# Tuning a minibinder against a Pelistega SCO protein

The target is a SCO family protein from Pelistega, possibly a single domain of it.

Target sequence: MMKRFVLWLGLFLCLNGSSYAKLHGSSIEGTSLGRAWTAINTKGQVLSAEQMRGKLSLYFFGFTQCPDVCPTTLLSLSEMLTLLDEGEREQVRVVLVSIDPERDTPEILKAYLANFGADFEGLTGSSAQIKQLATSFKVFYRKTPLKNGTYTMEHSANLFLLDKKGNAKLFYYGDVKPESLASDIKTLLND

The binder is a 64-residue minibinder.

Starting sequence: MPDVVTIDMSPRTFERYKRLRRRRGIKIAPRVRREPDGFRVAAQRPGADPSALPDDYDSALLAD

In silico complex, binder last:
């Protein structure tokens, strides 16, 4: 009697000990999002979608002159990285894609990202490259005039997580909690 | 091409920014200007002339 209870309790504890939270992001598995594009990184080098393979890549579309929303999101992404250990961080890439390449040169984008931890990848390029890149993710944006004679860019603040093979996995809204992102990344890294 | 990048933040976002900088030990020393509805953070690109920062920016607000 007592040996059977101990075996059942041990098995139950093992099952509970192996339980893990469900993914917080929405599945985009099976889509072709983000599979093909070229862009310019903060070092002025041409990168392609294929060169992002080998790491989990979390994509955010924004621009340096986006007040509050972009800094808020990038702070959350930087906080998320602090919840990963060093080995986990080495397997993850966080990417800001600029939708305002005319103003966001590689050097400006580099200086901007340095405020948030300096380990972010930044992508800019020609207007045609960025349009094609954004279209590959089904991300749409537009230039909107401001009262002061300048402009802003209207866009969604969504996040896309691609696996190490470059396949789309998870989608998030921009207000996702850092802890939820970190939890999902850890789950995907450990399978 | 500007030597300075500006980042506009609400008061709440600016407080998160200050906490992140302390937690991560970020070594960039930007200056900050108070705005009517928040804060403007000014940072230099790597290798920029230190005198390029506008005189009305101040690092004291980062210490709060």
């Amino acid at each position: 009697m007592m040996k059977r209870f101990v075996l059942w309790l041990g098995l139950f504890l093992c099952l509970n000990g192996s339980s893990y939270a469900k993914l917080h992001g929405s599945s985009i598995e099976g889509t072709s999002l983000g599979r093909a594009w070229t862009a310019i990184n903060t070092k002025g080098q041409v990168l392609s979608a294929e060169q992002m393979r080998g790491k989990l890549s979390l994509y955010f579309f924004g621009f340096t002159q986006c007040p509050d929303v972009c800094p808020t999101t990038l702070l959350s992404l930087s906080e998320m990285l602090t919840l990963l250990d060093e080995g986990e961080r080495e397997q993850v890439r966080v990417v800001l894609v600029s939708i305002d390449p005319e103003r966001d040169t590689p050097e400006i984008l580099k200086a901007y990202l340095a405020n948030f931890g300096a380990d972010f990848e930044g992508l800019t390029g020609s207007s045609a490259q960025i349009k094609q890149l954004a279209t590959s993710f089904k991300v749409f944006y537009r230039k909107t005039p401001l009262k002061n004679g300048t402009y802003t860019m209207e866009h969604s603040a969504n996040l896309f997580l691609l696996d190490k093979k470059g396949n789309a996995k998870l989608f998030y809204y921009g207000d996702v909690k850092p802890e939820s992102l970190a939890s999902d990344i850890k789950t995907l890294l450990n399978d | 091409m500007p030597d300075v990048v500006t980042i506009d933040m609400s008061p709440r976002t600016f407080e998160r920014y200050k906490r992140l900088r302390r937690r991560r030990g970020i070594k960039i020393a930007p200056r900050v200007r108070r705005e009517p509805d928040g804060f403007r953070v000014a940072a230099q690109r790597p290798g920029a002339d230190p005198s390029a920062l506008p005189d009305d920016y101040d690092s004291a607000l980062l210490a709060d």

The site on the target is mostly helical. P71, L75, Y112 and F116 offer nonpolar surface, bordered by polar residues such as T72, S76, S78, E79, E107 and N115, while a loop supplies P67 and D68. The starting binder meets this surface mainly with its first strand and first helix.

All structures and effects described here are computed predictions, and none has been measured. Each design is made from the best design so far and compared with it. Mutations always refer to the binder.

## 1. R23F

What happens when R23F puts an aromatic ring on the binder's first helix? The design ranks far lower, and the mutation is dropped.

Binder R23 only grazes target E79 and T82, yet with phenylalanine no reliable binding arrangement is predicted. Losing a positive charge near the acidic E79 may matter, but such faint contacts do not explain so large an effect.

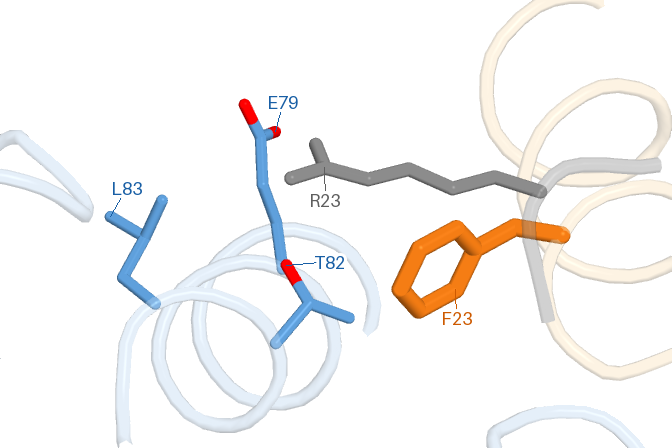
R23F is overlaid on the earlier pose near target E79, T82 and L83, with the old side chain gray, the new one orange and target residues blue. Each close-up shows one of several predicted models, with close polar atoms joined by dashes; a bond that most other predictions lack is treated as absent in the text.

## 2. M9R

How does the first strand respond to M9R? The mutation is predicted to destabilize the complex severely and is not kept.

Binder M9 rests against target P71, whereas the arginine variant cannot be placed with confidence. Methionine is flexible and nonpolar, a natural partner for a proline ring. A charged group may be costly to bury there.

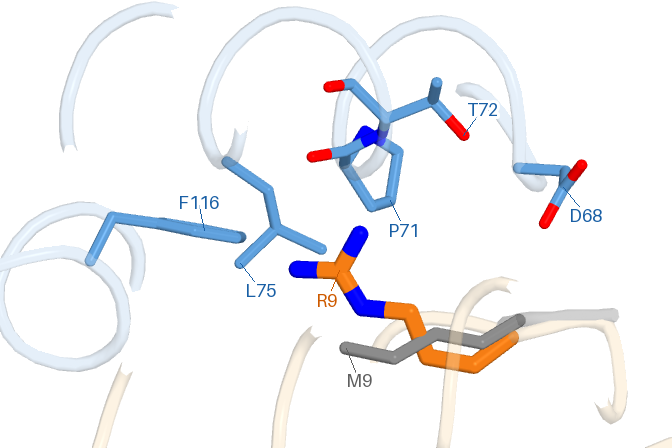
M9R is overlaid on the earlier pose beside target D68, P71, T72, L75 and F116.

## 3. L20Y

What does L20Y do in the first helix? Predicted affinity falls, so leucine stays.

Binder L20 lies against target L75 and S78. Tyrosine keeps these contacts, reaches target F116 and hydrogen-bonds to its backbone, while binder A43 gains contact with target N115. However, binder R24 loses its bond to the backbone of target S78, and binder M1 and I28 part from target E107 and A114, respectively. The larger ring seems to gain locally at the expense of the wider fit.

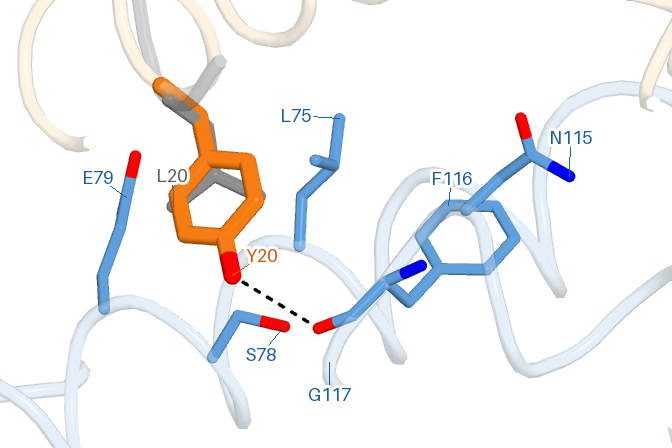
L20Y is shown with target L75, S78, E79, N115, F116 and G117.

## 4. E15R+Y17F

How does the helix take E15R+Y17F? The design ranks higher and becomes the best design so far, with both mutations carried forward.

Binder Y17 packs against target L75 and N115 and hydrogen-bonds to N115. Phenylalanine gives up that bond, keeps the packing and adds target F116. Elsewhere, binder V5 reaches target T64 and binder I26 reaches F116, while binder T13 stops packing against target T72.

A ring without a hydroxyl may suit this largely nonpolar patch. Position 15 has no lasting target contact before or after, but reversing its charge could still matter, so neither mutation can take the credit alone.

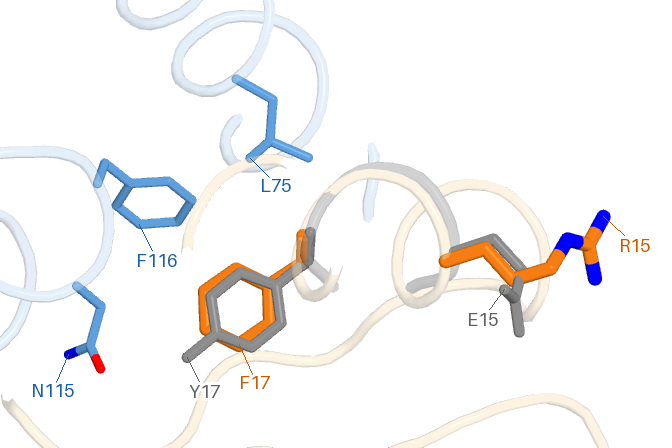
Y17F, made together with E15R, is shown with target L75, N115 and F116.

## 5. R45Q

What follows from R45Q, in a binder loop? The predicted effect is strongly negative, and arginine is retained.

Both side chains touch target E107, but with glutamine the binder shifts and its F17 loses contact with target F116. Arginine's positive charge may help orient the binder near the acidic E107, although no salt bridge is modelled.

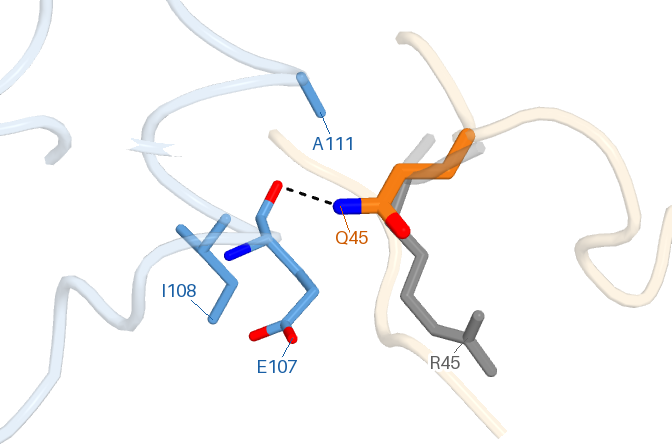
R45Q is shown with target E107, I108 and A111.

## 6. P30I

Where does P30I, in the second strand, leave the design? Predicted affinity rises, making this the best design so far.

Proline and isoleucine both just brush target N115, so the changes lie elsewhere. Binder V5 moves from target T64 and I108 to A111, binder T13 packs against target T72 again, and binder I28 gains contact with target N115. Isoleucine generally suits a strand better than proline, so the benefit may come through the binder's own shape.

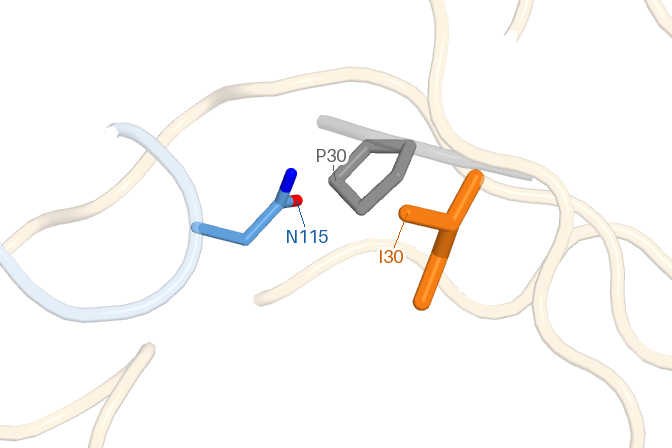
P30I is shown beside target N115.

## 7. P54D

What is the effect of P54D, in a loop toward the binder's C terminus? The ranking is essentially unchanged, and the mutation is not adopted.

Neither residue makes a lasting contact with the target. An aspartate here can probably face water, with little bearing on the interface.

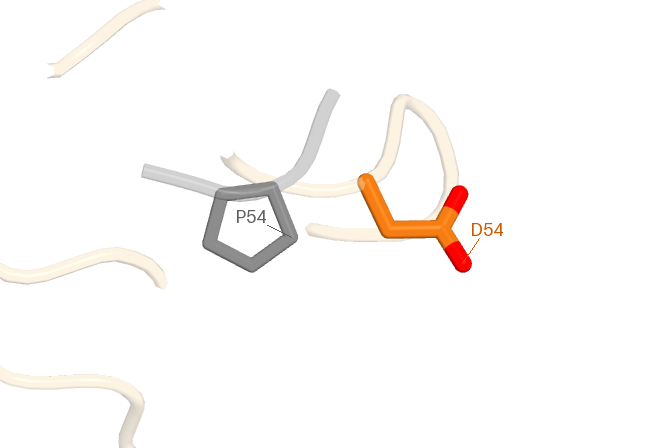
P54D is shown with no target residue close enough to draw.

## 8. A43Y

How does A43Y fare in the third strand? It is predicted to destabilize the complex, so alanine remains.

Binder A43 scarcely reaches target N115. Tyrosine packs against target A111, Y112 and N115 and hydrogen-bonds to the Y112 backbone, but binder V5 and R45 both lose contact with A111. The ring appears to crowd out its neighbors. As with L20Y, a well-connected side chain need not improve the whole interface.

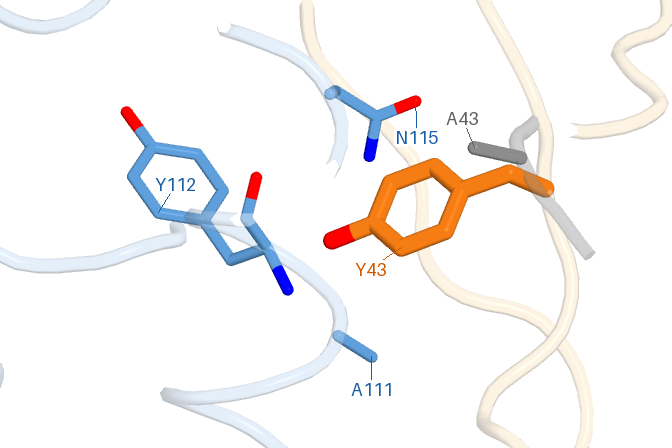
A43Y is shown with target A111, Y112 and N115.

## 9. T13V+P46E

What comes of T13V+P46E, one mutation in the first helix and one in a loop? The design ranks lower, and neither is kept.

Binder T13 hydrogen-bonds to target D68 and T72 and packs against P71 and T72. Valine has a similar shape but no hydroxyl, and it only packs against D68 and P71. Meanwhile, binder position 46 trades proline's contact with target A111 for a glutamate salt bridge to target K110. The lost hydrogen bonds are a plausible cost, though the two effects cannot be separated.

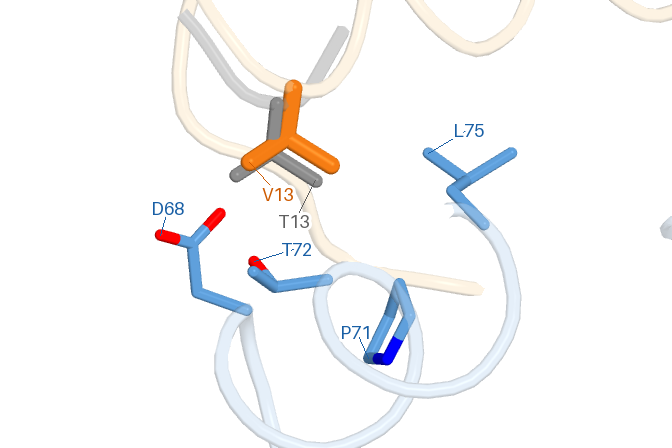
T13V is shown with target D68, P71, T72 and L75.

## 10. F17A

What happens when F17A shortens a side chain on the first helix? Predicted affinity falls sharply, and phenylalanine stays.

The binder's ring spans target L75, N115 and F116. With alanine, no dependable model of the complex emerges. A methyl group probably leaves a gap where the ring joined the helix to this patch.

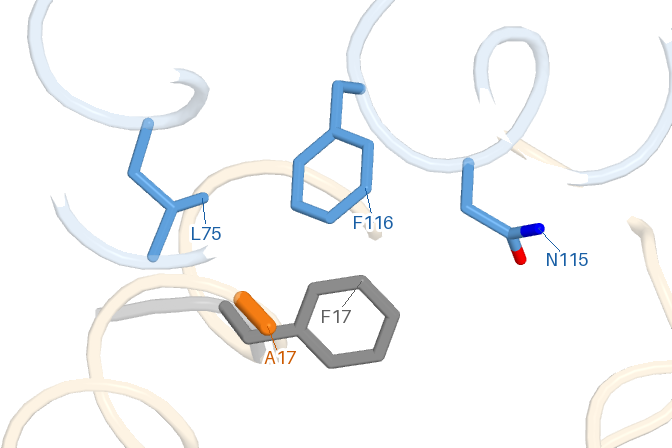
F17A is overlaid on the earlier pose with target L75, N115 and F116.

## 11. M1K

How does M1K at the N terminus compare? The predicted effect is neutral, and the best design so far stands.

Binder M1 touches target E107, whereas lysine finds no steady partner despite its complementary charge. Binder R45 gains contact with target I108, and binder L20 loses target S78. The terminal contact appears dispensable.

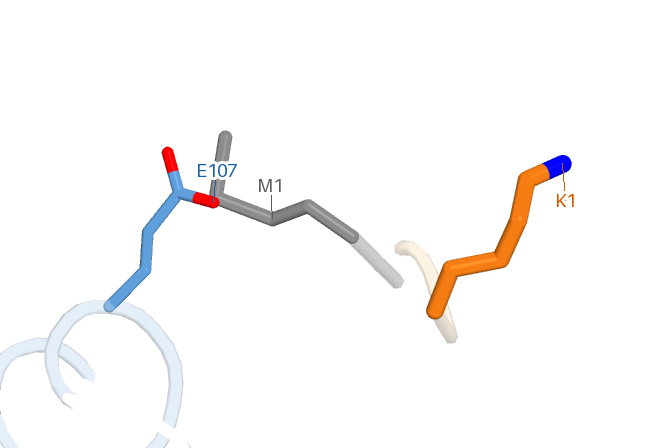
M1K is shown beside target E107.

## 12. D8N

What does removing a charge from the first strand with D8N do? The design ranks about level and is not carried forward.

Like aspartate, asparagine packs against target P67 and keeps the backbone-to-backbone hydrogen bond with target D68. Binder L20 loses contact with target S78. Because the hydrogen bond uses main-chain atoms, the side chain's charge probably matters little.

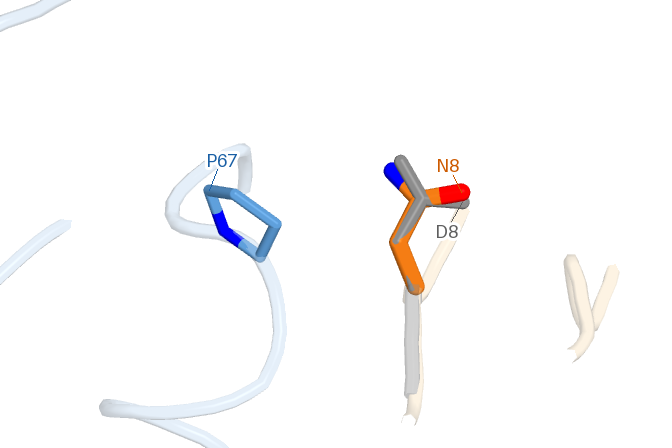
D8N is shown beside target P67.

## 13. R21P

How does the first helix respond to R21P? The predicted effect is negative and large, so the mutation is discarded.

Binder R21 only skims target N115, yet the proline variant has no trustworthy placement on the target. Proline lacks the backbone NH used in helical hydrogen bonds. It may therefore distort the helix that presents binder F17, L20 and R24.

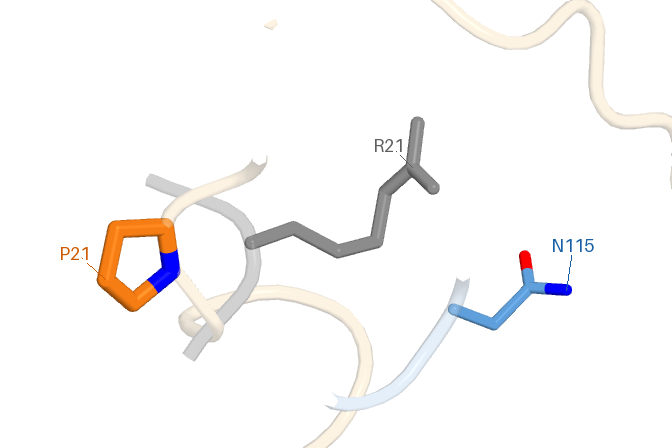
R21P is overlaid on the earlier pose near target N115.

## 14. L20P+A29Y

What results from L20P+A29Y, in the first helix and a nearby loop? The pair is predicted to destabilize the complex greatly and is set aside.

Binder L20 sits against target L75, S78 and F116, while binder A29 has no steady contact. The variant's position on the target is uncertain. Proline could both remove leucine's packing and bend the helix, making it the likelier cause, but A29Y may contribute.

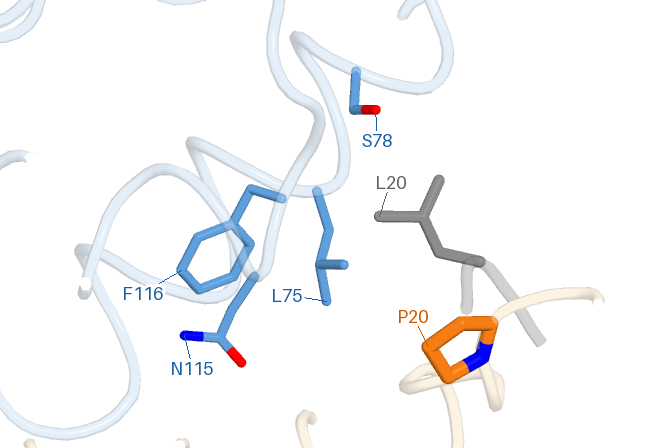
L20P is overlaid on the earlier pose with target L75, S78, N115 and F116.

## 15. I7V+R16Y

How does I7V+R16Y, spanning the first strand and first helix, compare? Predicted affinity falls steeply, and both original residues stay.

Binder I7 nestles among target P71, Y112, N115 and F116. Binder R16 packs against target L75, hydrogen-bonds to S76 and forms a salt bridge with E79. The variant yields no convincing arrangement of the complex. Valine may underfill the nonpolar patch, and tyrosine cannot supply arginine's charge, so either or both could be responsible.

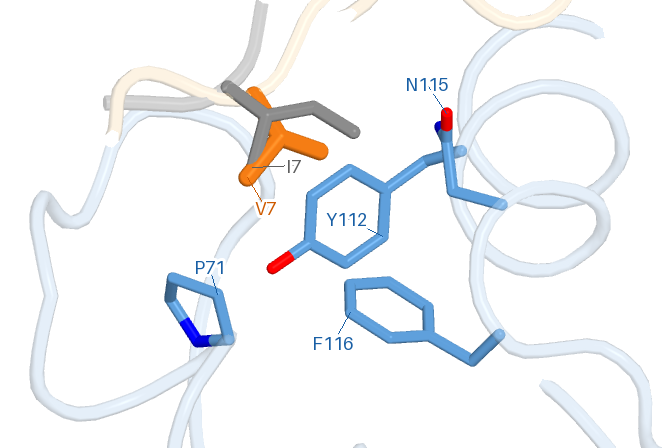
I7V is shown with target P71, Y112, N115 and F116.

## 16. M1H+R16H

What happens when M1H+R16H places histidines at the N terminus and in the first helix? The design ranks much lower and is dropped.

The original binder residues reach target E107 through M1 and target L75, S76 and E79 through R16. After the change, the binder cannot be positioned reliably. Histidine is shorter than arginine and mostly uncharged at neutral pH. Since M1K was tolerated and both designs lacking R16 fare badly, R16H is the stronger suspect, though it is not tested alone.

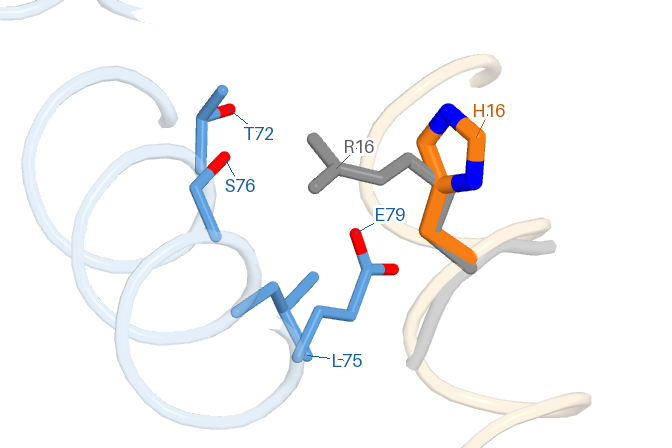
R16H is overlaid on the earlier pose with target T72, L75, S76 and E79.

## 17. Q44L

What does Q44L do in the third strand? The mutation is predicted to stabilize the complex and joins the best design so far.

Neither glutamine nor leucine holds a steady contact with the target, so the contacts do not explain the gain. Leucine might improve packing within the binder, steadying the adjacent loop that carries R45 and P46.

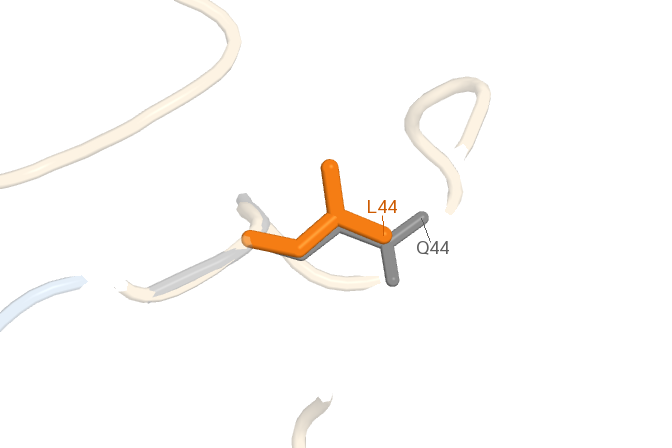
Q44L is shown with no target residue near enough to draw.

## 18. D8E+F17W

How does enlarging a strand residue and a helix residue with D8E+F17W turn out? Predicted affinity holds about steady, and the pair is not adopted.

Binder E8 preserves the contact with target P67 and the backbone bond to D68. Binder W17 still packs against target L75 and F116, but replaces phenylalanine's packing on target N115 with a hydrogen bond to its backbone. Both positions seem to accept these related side chains, although opposing effects could cancel.

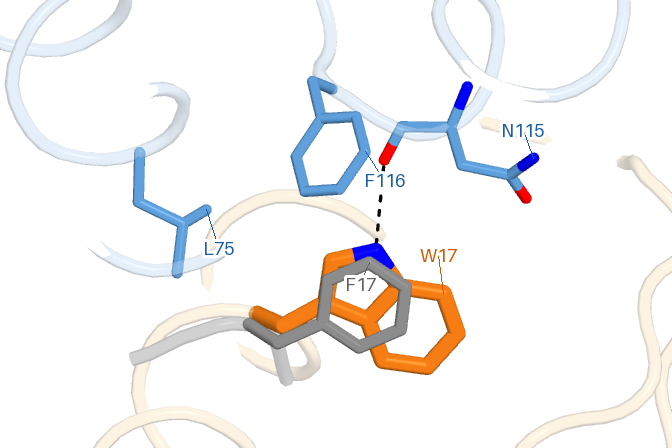
F17W is shown with target L75, N115 and F116.

## What this target wants from a binder

The best design overall carries E15R+Y17F+P30I+Q44L. It ranks far higher than the start, and its interface is predicted with confidence.

Final sequence: MPDVVTIDMSPRTFRRFKRLRRRRGIKIAIRVRREPDGFRVAALRPGADPSALPDDYDSALLAD

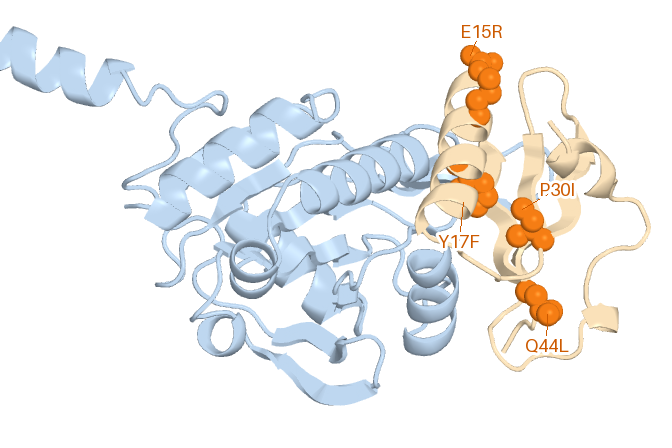
The final complex shows the target in pale blue and the binder in pale orange, with side chains that differ from the start as orange spheres.

The predictions favor a nonpolar center, with binder I7, M9, F17 and L20 together covering target P71, L75, Y112 and F116. Position 17 appears to need a large side chain such as an aromatic ring, while position 20 does better with leucine than tyrosine.

Around that center, they favor keeping binder R16 for target S76 and E79, and the hydroxyl of binder T13 for target D68 and T72, though both inferences rest on paired mutations. Binder S10 also hydrogen-bonds to target D68, and binder R24 to target S78 and G117. Position 8 bonds through its backbone and allows some side-chain variety. Arginine is preferred at binder positions 23 and 45, and isoleucine at 30 and leucine at 44 help with little or no direct contact.

The predictions argue against proline within the first helix, arginine at position 9, alanine at 17, and bulky rings at 20, 23 or 43. New contacts appear most useful when the surrounding fit survives them.